# Tuning a nanobody against OCA1

Our target was the putative tyrosine-protein phosphatase OCA1 from Meyerozyma guilliermondii.

Target sequence: MSRKVVQPPSLRIIPPLNFCPVEKQLYRSGQPSIINQSFLQDLNLKTIIWLASEEPQEEFLDYCSMNSINIEFVGMINDDYSYQNVNPWDSLNETTIKKALELICDRNNYPMLVCCGMGRHRTGTVIGCLRRLQGWNLASVSEEYRRFTGARGGRILVELLIEGFDISTVEIGSGKGSSMARKKR

Starting nanobody, numbered sequentially along the chain: QVQLVESGGGLVQAGGSLRLSCAASGFTSGNVVMAWFRRAPGKEREFVAAIPLSNDRTFYTDSVKGRFTISRDHAKNTVSLQMNSLRPEDTAVYYCATLNLRKFRIYWGQGTRVTVSA

Backbone model:
């Protein structure tokens, strides 16, 4: 049926904004779109944790469906708290963070991308809480978070959220596949 | 239900000082941070200072470090912002806030206006 004109191979491979490996087969970035398709193809993603409140482009959803990539829409939960005021947490809540961490701790979801609009604060909160779960000291957690937020940097209240997140409430590993909990010994 | 009442705003000349206070009631203990934000005319609210209730570490935006001091009185559930060496660019409505880190909720006061004249 549709014969979309086959677009020639890109002369440039374009990563999503703020793209970076977090660890093996775990990546972070700003919100991908169809222009990132050639880049994402090489990652062989199985799961995308979508923390942005904006919906993906239809073309991007089609790409994900055609490549059997599961998009977990986690960031759209309880979004109504933030739009009335400056919200240092950009609409994340404890339930959202716990869900994201449970997905990240399940190796069956890998390779995985965690993304939000710009790859800064929502993504940084989830990854910061992951690092706390992994036993990183707070200085290192904050340093990583700030790396992706620019020189004026981190929102202090996001860093306090990460520091205060109750990691004991994260249910790890129904499949017992999470190596991260084991490495803390 | 959390309620926050700010006081202490007013008009002051550059170089002067003001002390803002915020009386808080109805909040739950635990993972709570008390903070001050401000909104200058035509701008978005911005973070000024914070003090978590779990410890007394203080945090400040760069433009106020060394000039503003946040403190709290545990017995009265009040937080204060001592503002010294005020500049015209400090002119804003100052809002007290409590942030519940476990529920990811921000509770706002009504604001108190600070005007710094040249």
């Amino acid at each position: 049926m549709s014969r979309k004109v086959v677009q020639p191979p890109s002369l440039r491979i374009i990563p999503p904004l703020n793209f970076c490996p977090v660890e093996k087969q775990l990546y972070r970035s700003g919100q991908p779109s169809i222009i990132n398709q050639s880049f994402l193809q090489d990652l062989n993603l199985k799961t995308i944790i979508w923390l942005a409140s904006e919906e993906p482009q239809e073309e991007f959803l089609d790409y994900c469906s055609m490549n059997s990539i599961n998009i977990e829409f986690v960031g759209m939960i309880n979004d109504d708290y933030s739009y009335q005021n400056v919200n240092p947490w950009d609409s994340l809540n404890e339930t959202t963070i716990k869900k994201a961490l449970e997905l990240i701790c399940d190796r069956n979801n890998y390779p995985m991308l965690v993304c939000c609009g710009m790859g800064r604060h929502r993504t940084g909160t989830v990854i910061g809480c992951l690092r706390r779960l992994q036993g990183w000291n707070l200085a290192s957690v904050s340093e990583e978070y700030r790396r992706f937020t620019g020189a004026r940097g981190g929102r202090i209240l996001v860093e306090l959220l990460i520091e205060g997140f109750d990691i004991s409430t994260v249910e790890i590993g129904s499949g017992k596949g999470s190596s991260m909990a084991r490495k803390k010994r | 239900q959390v309620q926050l009442v700010e006081s202490g705003g007013g008009l002051v000349q550059a170089g002067g000082s003001l002390r803002l206070s915020c009386a808080a009631s109805g909040f739950t203990s635990g993972n709570v941070v008390m903070a001050w934000f401000r909104r200058a005319p035509g701008k978005e609210r911005e973070f000024v200072a914070a003090i978590p209730l779990s410890n007394d570490r203080t945090f400040y935006t760069d433009s106020v470090k060394g000039r503003f001091t946040i403190s709290r009185d545990h017995a009265k559930n009040t937080v204060s912002l001592q503002m010294n060496s005020l500049r015209p660019e400090d002119t804003a409505v100052y809002y007290c806030a409590t942030l519940n880190l476990r529920k990811f909720r921000i509770y706002w006061g009504q604001g108190t206006r600070v005007t710094v004249s040249a």

Every structure and every effect on binding here came from computational prediction, and none was measured.

## Step 1. Positions 59, 99 and 102

Per the model, changing phenylalanine 59 to tryptophan, leucine 99 to tyrosine and arginine 102 to histidine probably impaired recognition severely. Originally, binder Phe59 lay against target Ile156 and Leu160, binder Leu99 against target Trp89 and Leu157, and binder Arg102 formed salt bridges with target Glu94 and Asp166. The mutant could not be placed reliably, and we could blame no single mutation.

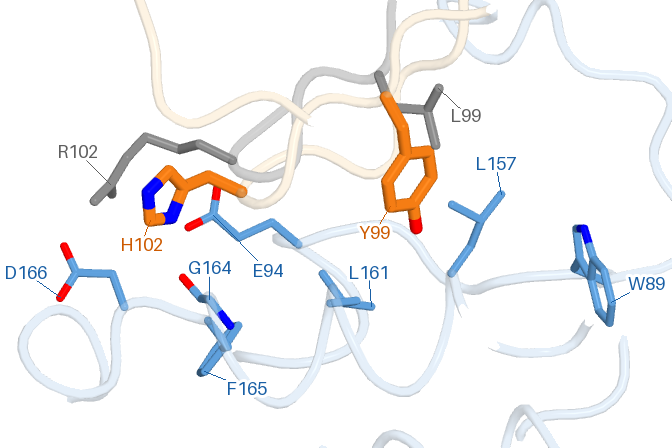
Arginine 102 to histidine and leucine 99 to tyrosine (old gray, new orange), with target Trp89, Glu94, Leu157 and Asp166 (blue). In every panel, a dashed line is a polar contact in that particular model; only those that persist from model to model count as bonds in the text.

## Step 2. Position 52

Were the binder to change proline 52 to serine, the predicted result would be weaker binding. The proline only grazed target Leu160, yet serine left no dependable pose. Perhaps the ring helped shape the binder's CDR2 loop.

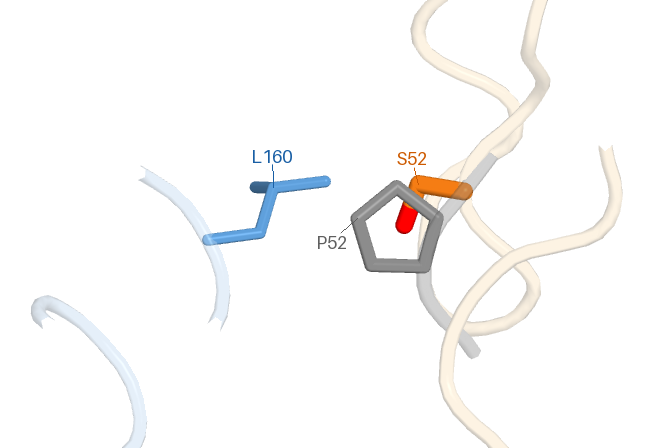
Proline 52 to serine, with target Leu160.

## Step 3. Position 104

Phenylalanine 104 to histidine was predicted to be binding-neutral. This CDR3 residue gave up packing against target Trp89, Glu94 and Ile97, but gained hydrogen bonds to the target backbone at Leu92 and Asn93, apparently an even trade.

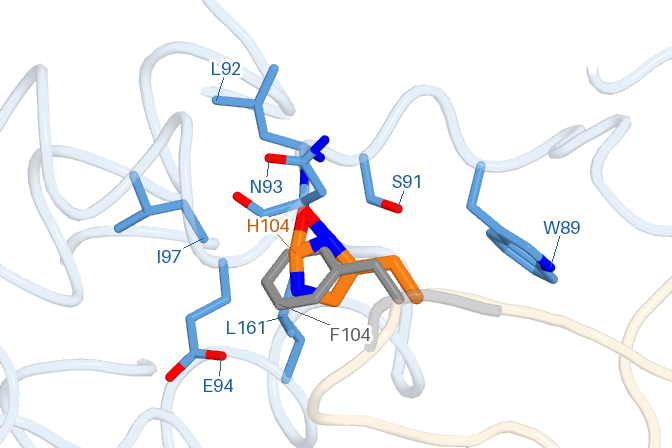
Phenylalanine 104 to histidine, with target Trp89, Leu92 and Asn93.

## Step 4. Position 59

In the model, phenylalanine 59 to methionine probably left recognition intact. Both side chains covered target Ile156 and Leu160, suggesting that this greasy patch of helix did not require an aromatic partner.

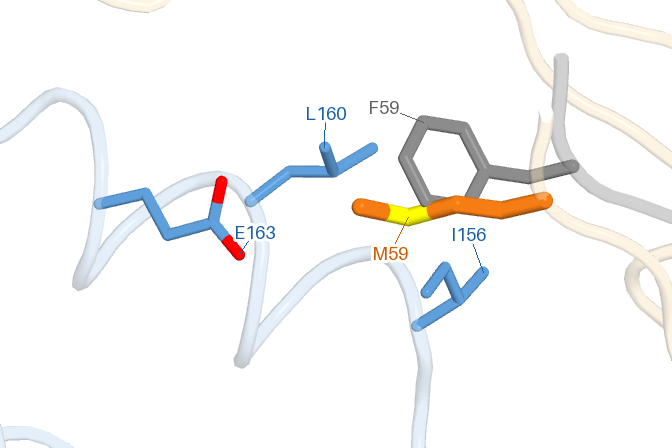
Phenylalanine 59 to methionine, with target Ile156 and Leu160.

## Step 5. Position 33

Were we to change valine 33 to isoleucine, we would expect no change in binding. The pose shifted, but the larger CDR1 side chain still rested on target Leu160 alone.

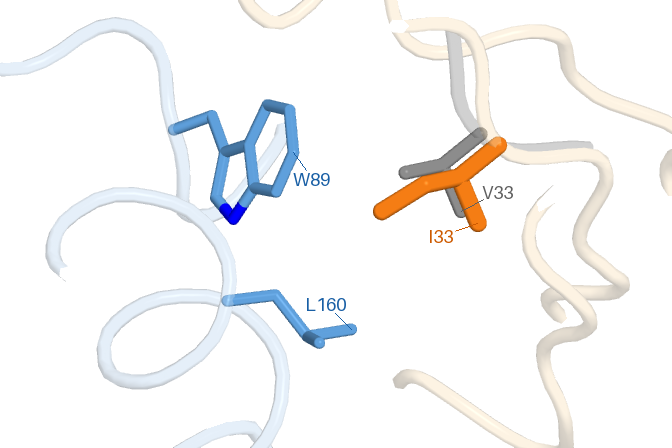
Valine 33 to isoleucine, with target Trp89 and Leu160.

## Step 6. Positions 99, 104 and 106

Together, leucine 99 to alanine, phenylalanine 104 to histidine and isoleucine 106 to tyrosine were computed to be binding-neutral. The histidine bonded to the target backbone, and the tyrosine to target Asn87 and Ser91. The alanine, however, lost target Trp89 and scarcely reached Leu157, which may have cancelled those gains.

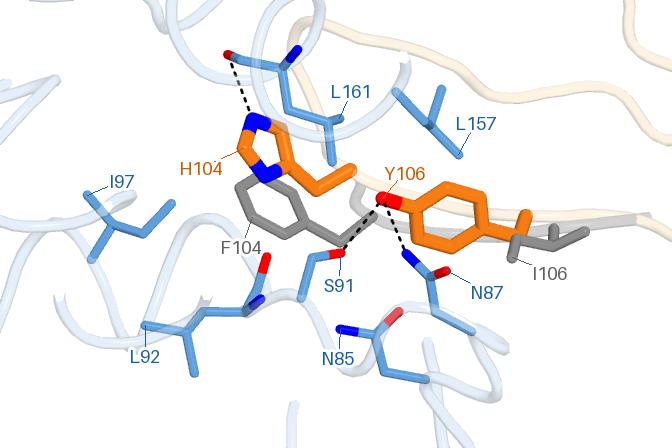
Phenylalanine 104 to histidine and isoleucine 106 to tyrosine, with target Asn87, Ser91 and Leu92.

## Step 7. Position 52

According to the model, proline 52 to leucine probably preserved recognition. A glancing contact moved from target Leu160 to Glu163. So proline's ring seemed dispensable after all, and the contacts left serine's failure unexplained.

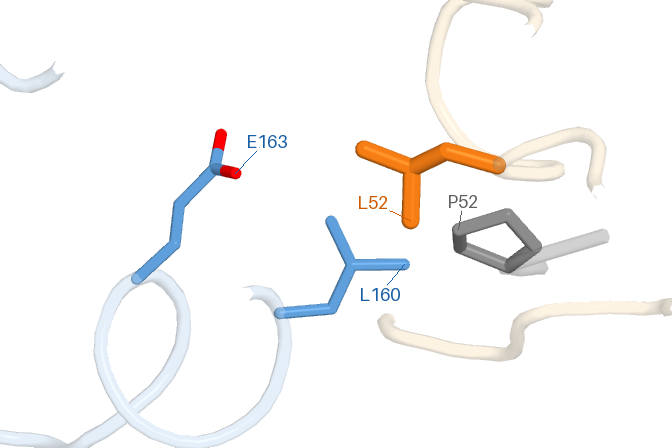
Proline 52 to leucine, with target Leu160 and Glu163.

## Step 8. Positions 55, 56, 99 and 103

Were the binder to combine asparagine 55 to threonine, aspartate 56 to glycine, leucine 99 to alanine and lysine 103 to glutamate, predicted binding would hardly change. It docked differently, with the alanine against target Leu157 and the threonine brushing target Gly164. The other two positions still lacked steady partners.

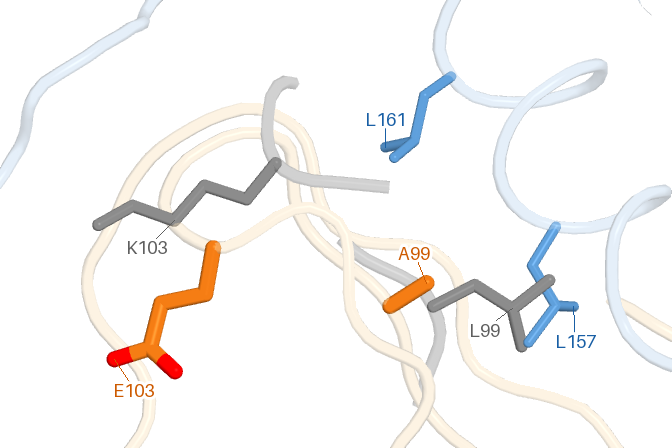
Leucine 99 to alanine and lysine 103 to glutamate, with target Leu157 and Leu161, old binder overlaid on the new pose.

## Step 9. Position 104

Phenylalanine 104 to tyrosine was modelled as binding-neutral. The ring kept target Asn93, Glu94, Ile97 and Leu161 but lost Trp89 and Leu92. Binder Phe37 and Phe47 picked up target Trp89, possibly compensating. Our baseline was still the starting nanobody.

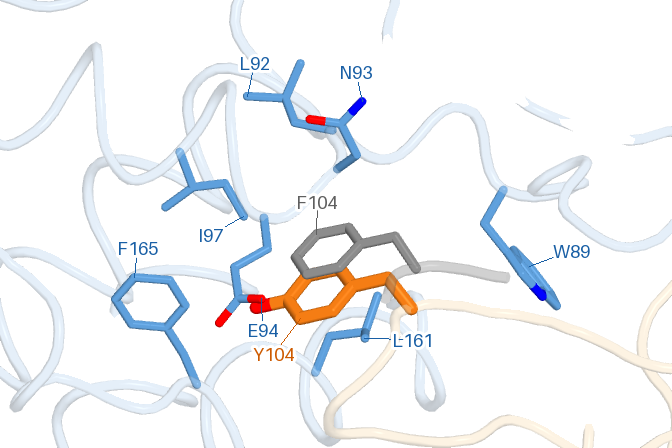
Phenylalanine 104 to tyrosine, with target Trp89, Ile97 and Leu161.

## Step 10. Positions 99, 104 and 106

Per the model, combining leucine 99 to isoleucine, phenylalanine 104 to histidine and isoleucine 106 to tyrosine probably enhanced recognition, and this became the baseline. Binder Ile99 packed against target Leu157 and Leu161. The histidine hydrogen-bonded to the target backbone at Leu92 and Leu161, while the tyrosine leaned on target Asn87 and used its own backbone to bond with target Asn85.

Now recall step 6, which differed only in having alanine at 99. In this combination, a larger hydrophobic side chain there apparently mattered.

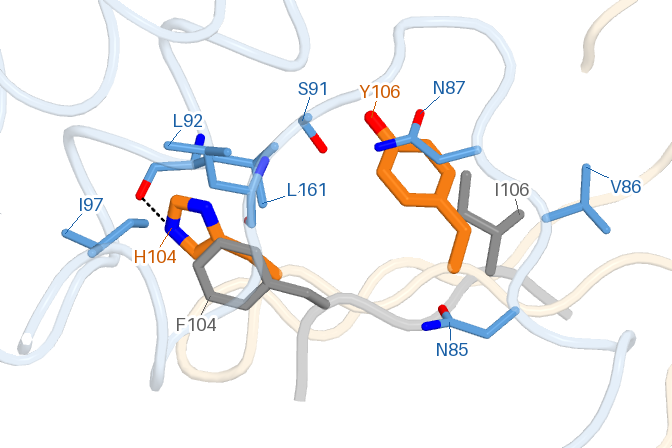
Phenylalanine 104 to histidine and isoleucine 106 to tyrosine, with target Asn85, Asn87, Leu92 and Leu161.

## Step 11. Position 99

Were we to change isoleucine 99 to glutamate, we would expect a large loss of binding. No trustworthy pose emerged. The isoleucine had sat against target Leu157 and Leu161, where burying a charge was presumably costly.

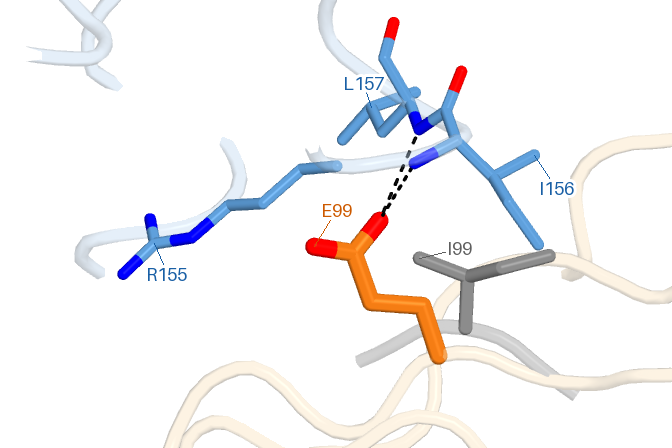
Isoleucine 99 to glutamate, with target Arg155, Ile156 and Leu157, old binder overlaid on the new pose.

## Step 12. Positions 33, 103 and 106

Valine 33 to alanine, lysine 103 to proline and tyrosine 106 to phenylalanine were jointly a large predicted loss for binding. The lysine had held target Glu94 through a salt bridge and a backbone hydrogen bond. Proline, lacking both charge and an amide hydrogen, kept neither. The alanine also withdrew from target Leu160, and the phenylalanine moved onto target Pro88, Trp89 and Leu157, so the cause remained uncertain.

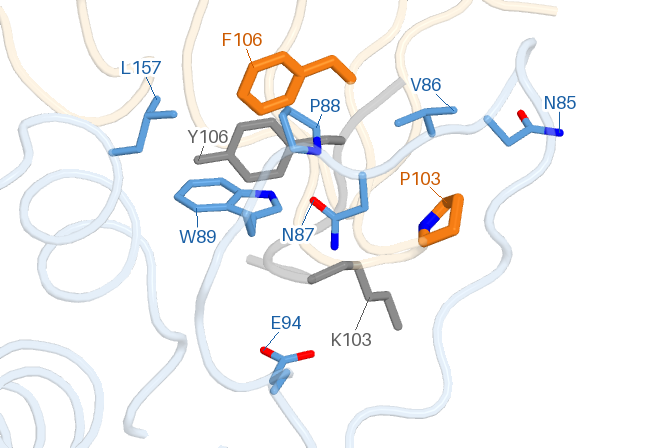
Tyrosine 106 to phenylalanine and lysine 103 to proline, with target Asn85, Trp89 and Glu94.

## Step 13. Position 103

In the model, lysine 103 to arginine probably impaired recognition. Both links to target Glu94 survived, so local contacts offered no explanation. Elsewhere, binder His104 lost its bond to target Leu92, which may have contributed.

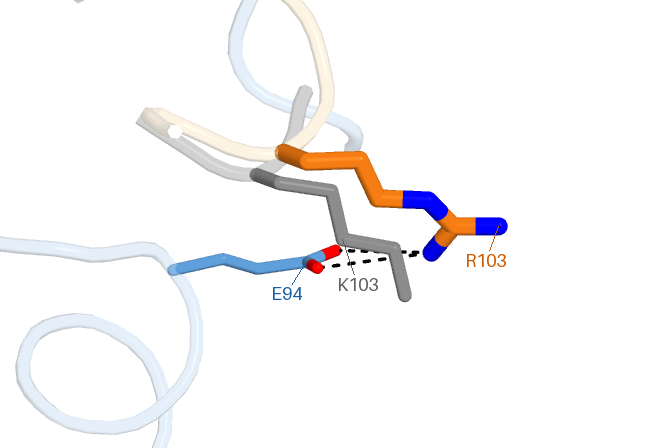
Lysine 103 to arginine, with target Glu94.

## Step 14. Positions 33, 55, 103 and 105

Were the binder to take on valine 33 to alanine, asparagine 55 to aspartate, lysine 103 to arginine and arginine 105 to aspartate, predicted binding would improve. All four entered the baseline.

Here the contacts left us a puzzle. Binder Arg103 kept only its backbone bond to target Glu94, and the other three had no steady partners. Notice that a mutation unfavorable alone could belong to a favorable set.

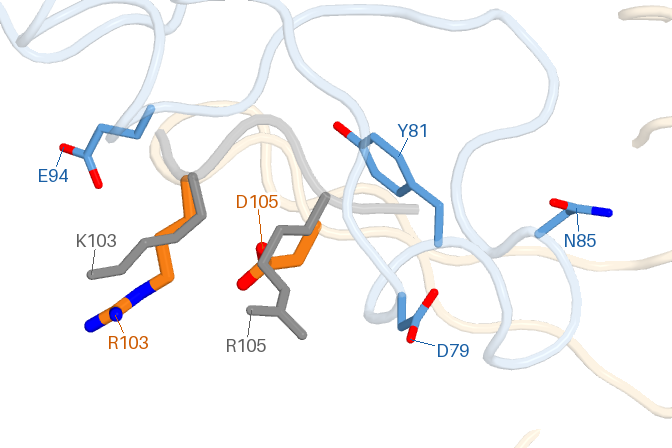
Lysine 103 to arginine and arginine 105 to aspartate, with target Asn85 and Glu94.

## Step 15. Position 104

Histidine 104 to valine was a large computed loss for binding. Valine's side chain could not hydrogen-bond to the target backbone at Leu92 and Leu161, and it settled against target Asp80 and Asn93. Since phenylalanine and tyrosine had served earlier, losing the ring may also have mattered.

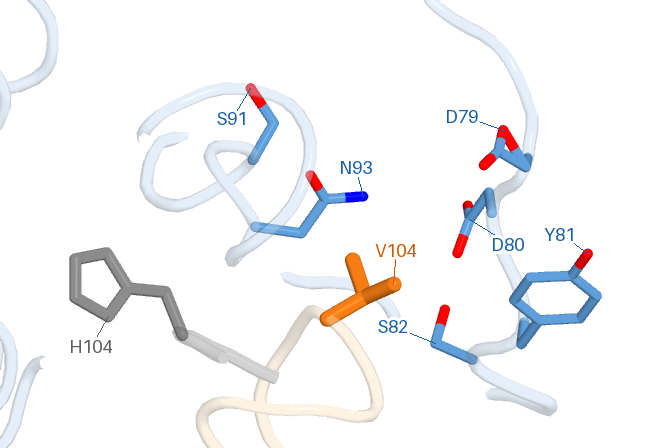
Histidine 104 to valine, with target Asp80 and Asn93, old binder overlaid on the new pose.

## Step 16. Position 101

According to the model, leucine 101 to threonine probably impaired recognition severely. The leucine had covered target Leu160. The smaller, polar threonine met target Leu161 and Glu94 instead, and binder Phe59 also slipped off target Leu160. Uncovering that hydrophobic spot was a plausible cause.

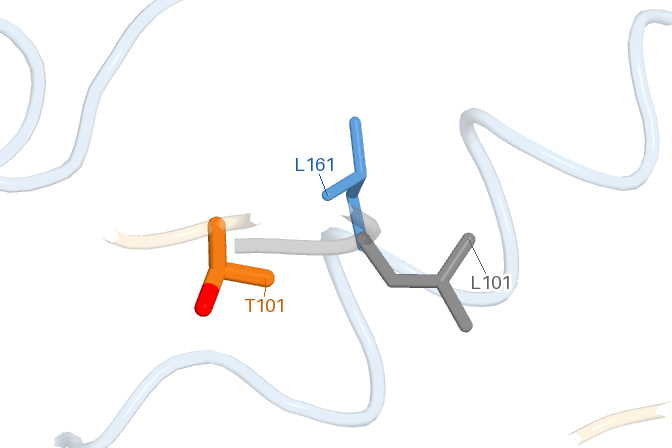
Leucine 101 to threonine, with target Leu161, old binder overlaid on the new pose.

## Step 17. Position 102

Were we to change arginine 102 to asparagine, we would expect better binding, and this became the baseline. A salt bridge with target Asp166 gave way to a hydrogen bond with the backbone of target Gly164, while binder Leu101 gained a backbone bond to target Phe165. The shorter side chain perhaps let the loop settle closer.

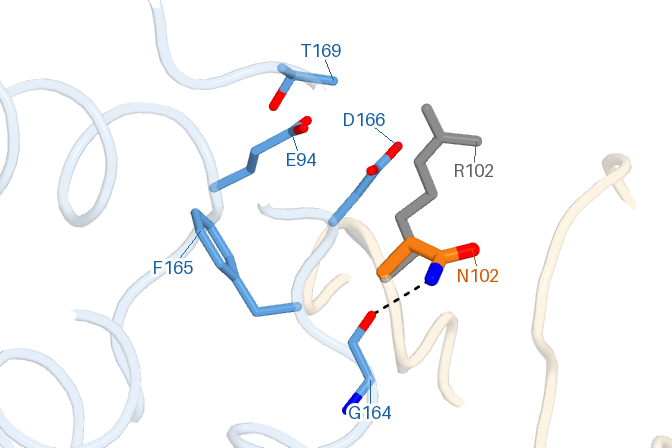
Arginine 102 to asparagine, with target Gly164, Phe165 and Asp166.

## Step 18. Position 102

Asparagine 102 to threonine was a slight predicted gain for binding, and joined the baseline. The bond to target Gly164 persisted, while binder Leu101 lost its bond to target Phe165, so the contacts did not explain this small advantage.

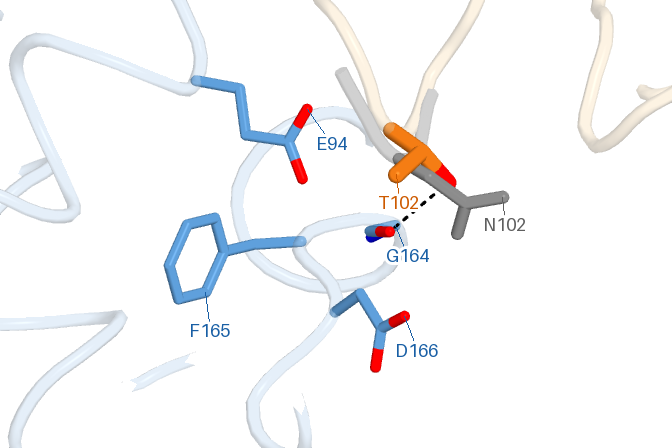
Asparagine 102 to threonine, with target Gly164 and Phe165.

## Step 19. Position 106

Per the model, tyrosine 106 to glutamine probably left recognition intact, and the baseline kept tyrosine. Glutamine surrendered packing against target Pro88 and Leu157 but hydrogen-bonded to target Asn87 and Ser91, suggesting that polar contacts could stand in for the ring.

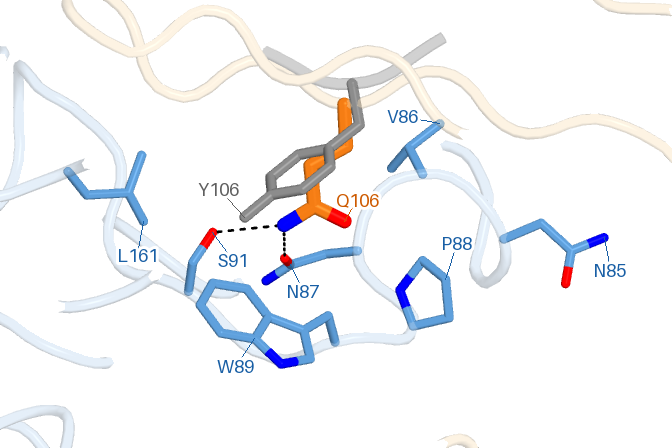
Tyrosine 106 to glutamine, with target Asn87, Pro88 and Ser91.

## What this target wanted

So where did we land? The best design came from step 18, with far better predicted binding than the start and a moderately confident interface. It carried forward Ala33, Asp55, Ile99, Thr102, Arg103, His104, Asp105 and Tyr106.

Final sequence: QVQLVESGGGLVQAGGSLRLSCAASGFTSGNVAMAWFRRAPGKEREFVAAIPLSDDRTFYTDSVKGRFTISRDHAKNTVSLQMNSLRPEDTAVYYCATINLTRHDYYWGQGTRVTVSA

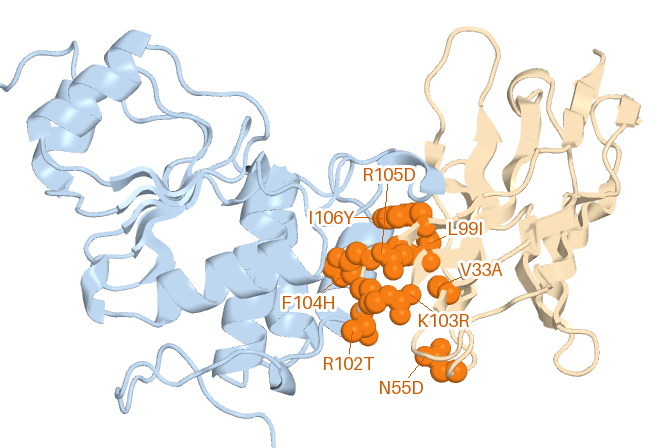
The final complex, with the target pale blue, the binder pale orange and mutated side chains as orange spheres.

The predictions favored hydrophobic side chains at binder positions 59, 99 and 101, covering target Ile156, Leu157 and Leu160. Binder Phe37, Phe47 and Trp108 lay against the target loop bearing Val86, Pro88 and Trp89, and binder Arg57 paired with target Glu163, although these four were never varied.

Around that core, the predictions favored hydrogen bonds from CDR3: a small polar residue at 102 for target Gly164, an available backbone at 103 for target Glu94, histidine at 104 for target Leu92 and Leu161, and tyrosine or glutamine at 106 for target Ser91. They argued against serine at 52, glutamate at 99, threonine at 101, valine at 104 and, less certainly, proline at 103. In short, they favored covering the target's hydrophobic helix while bonding to the exposed backbone beside it.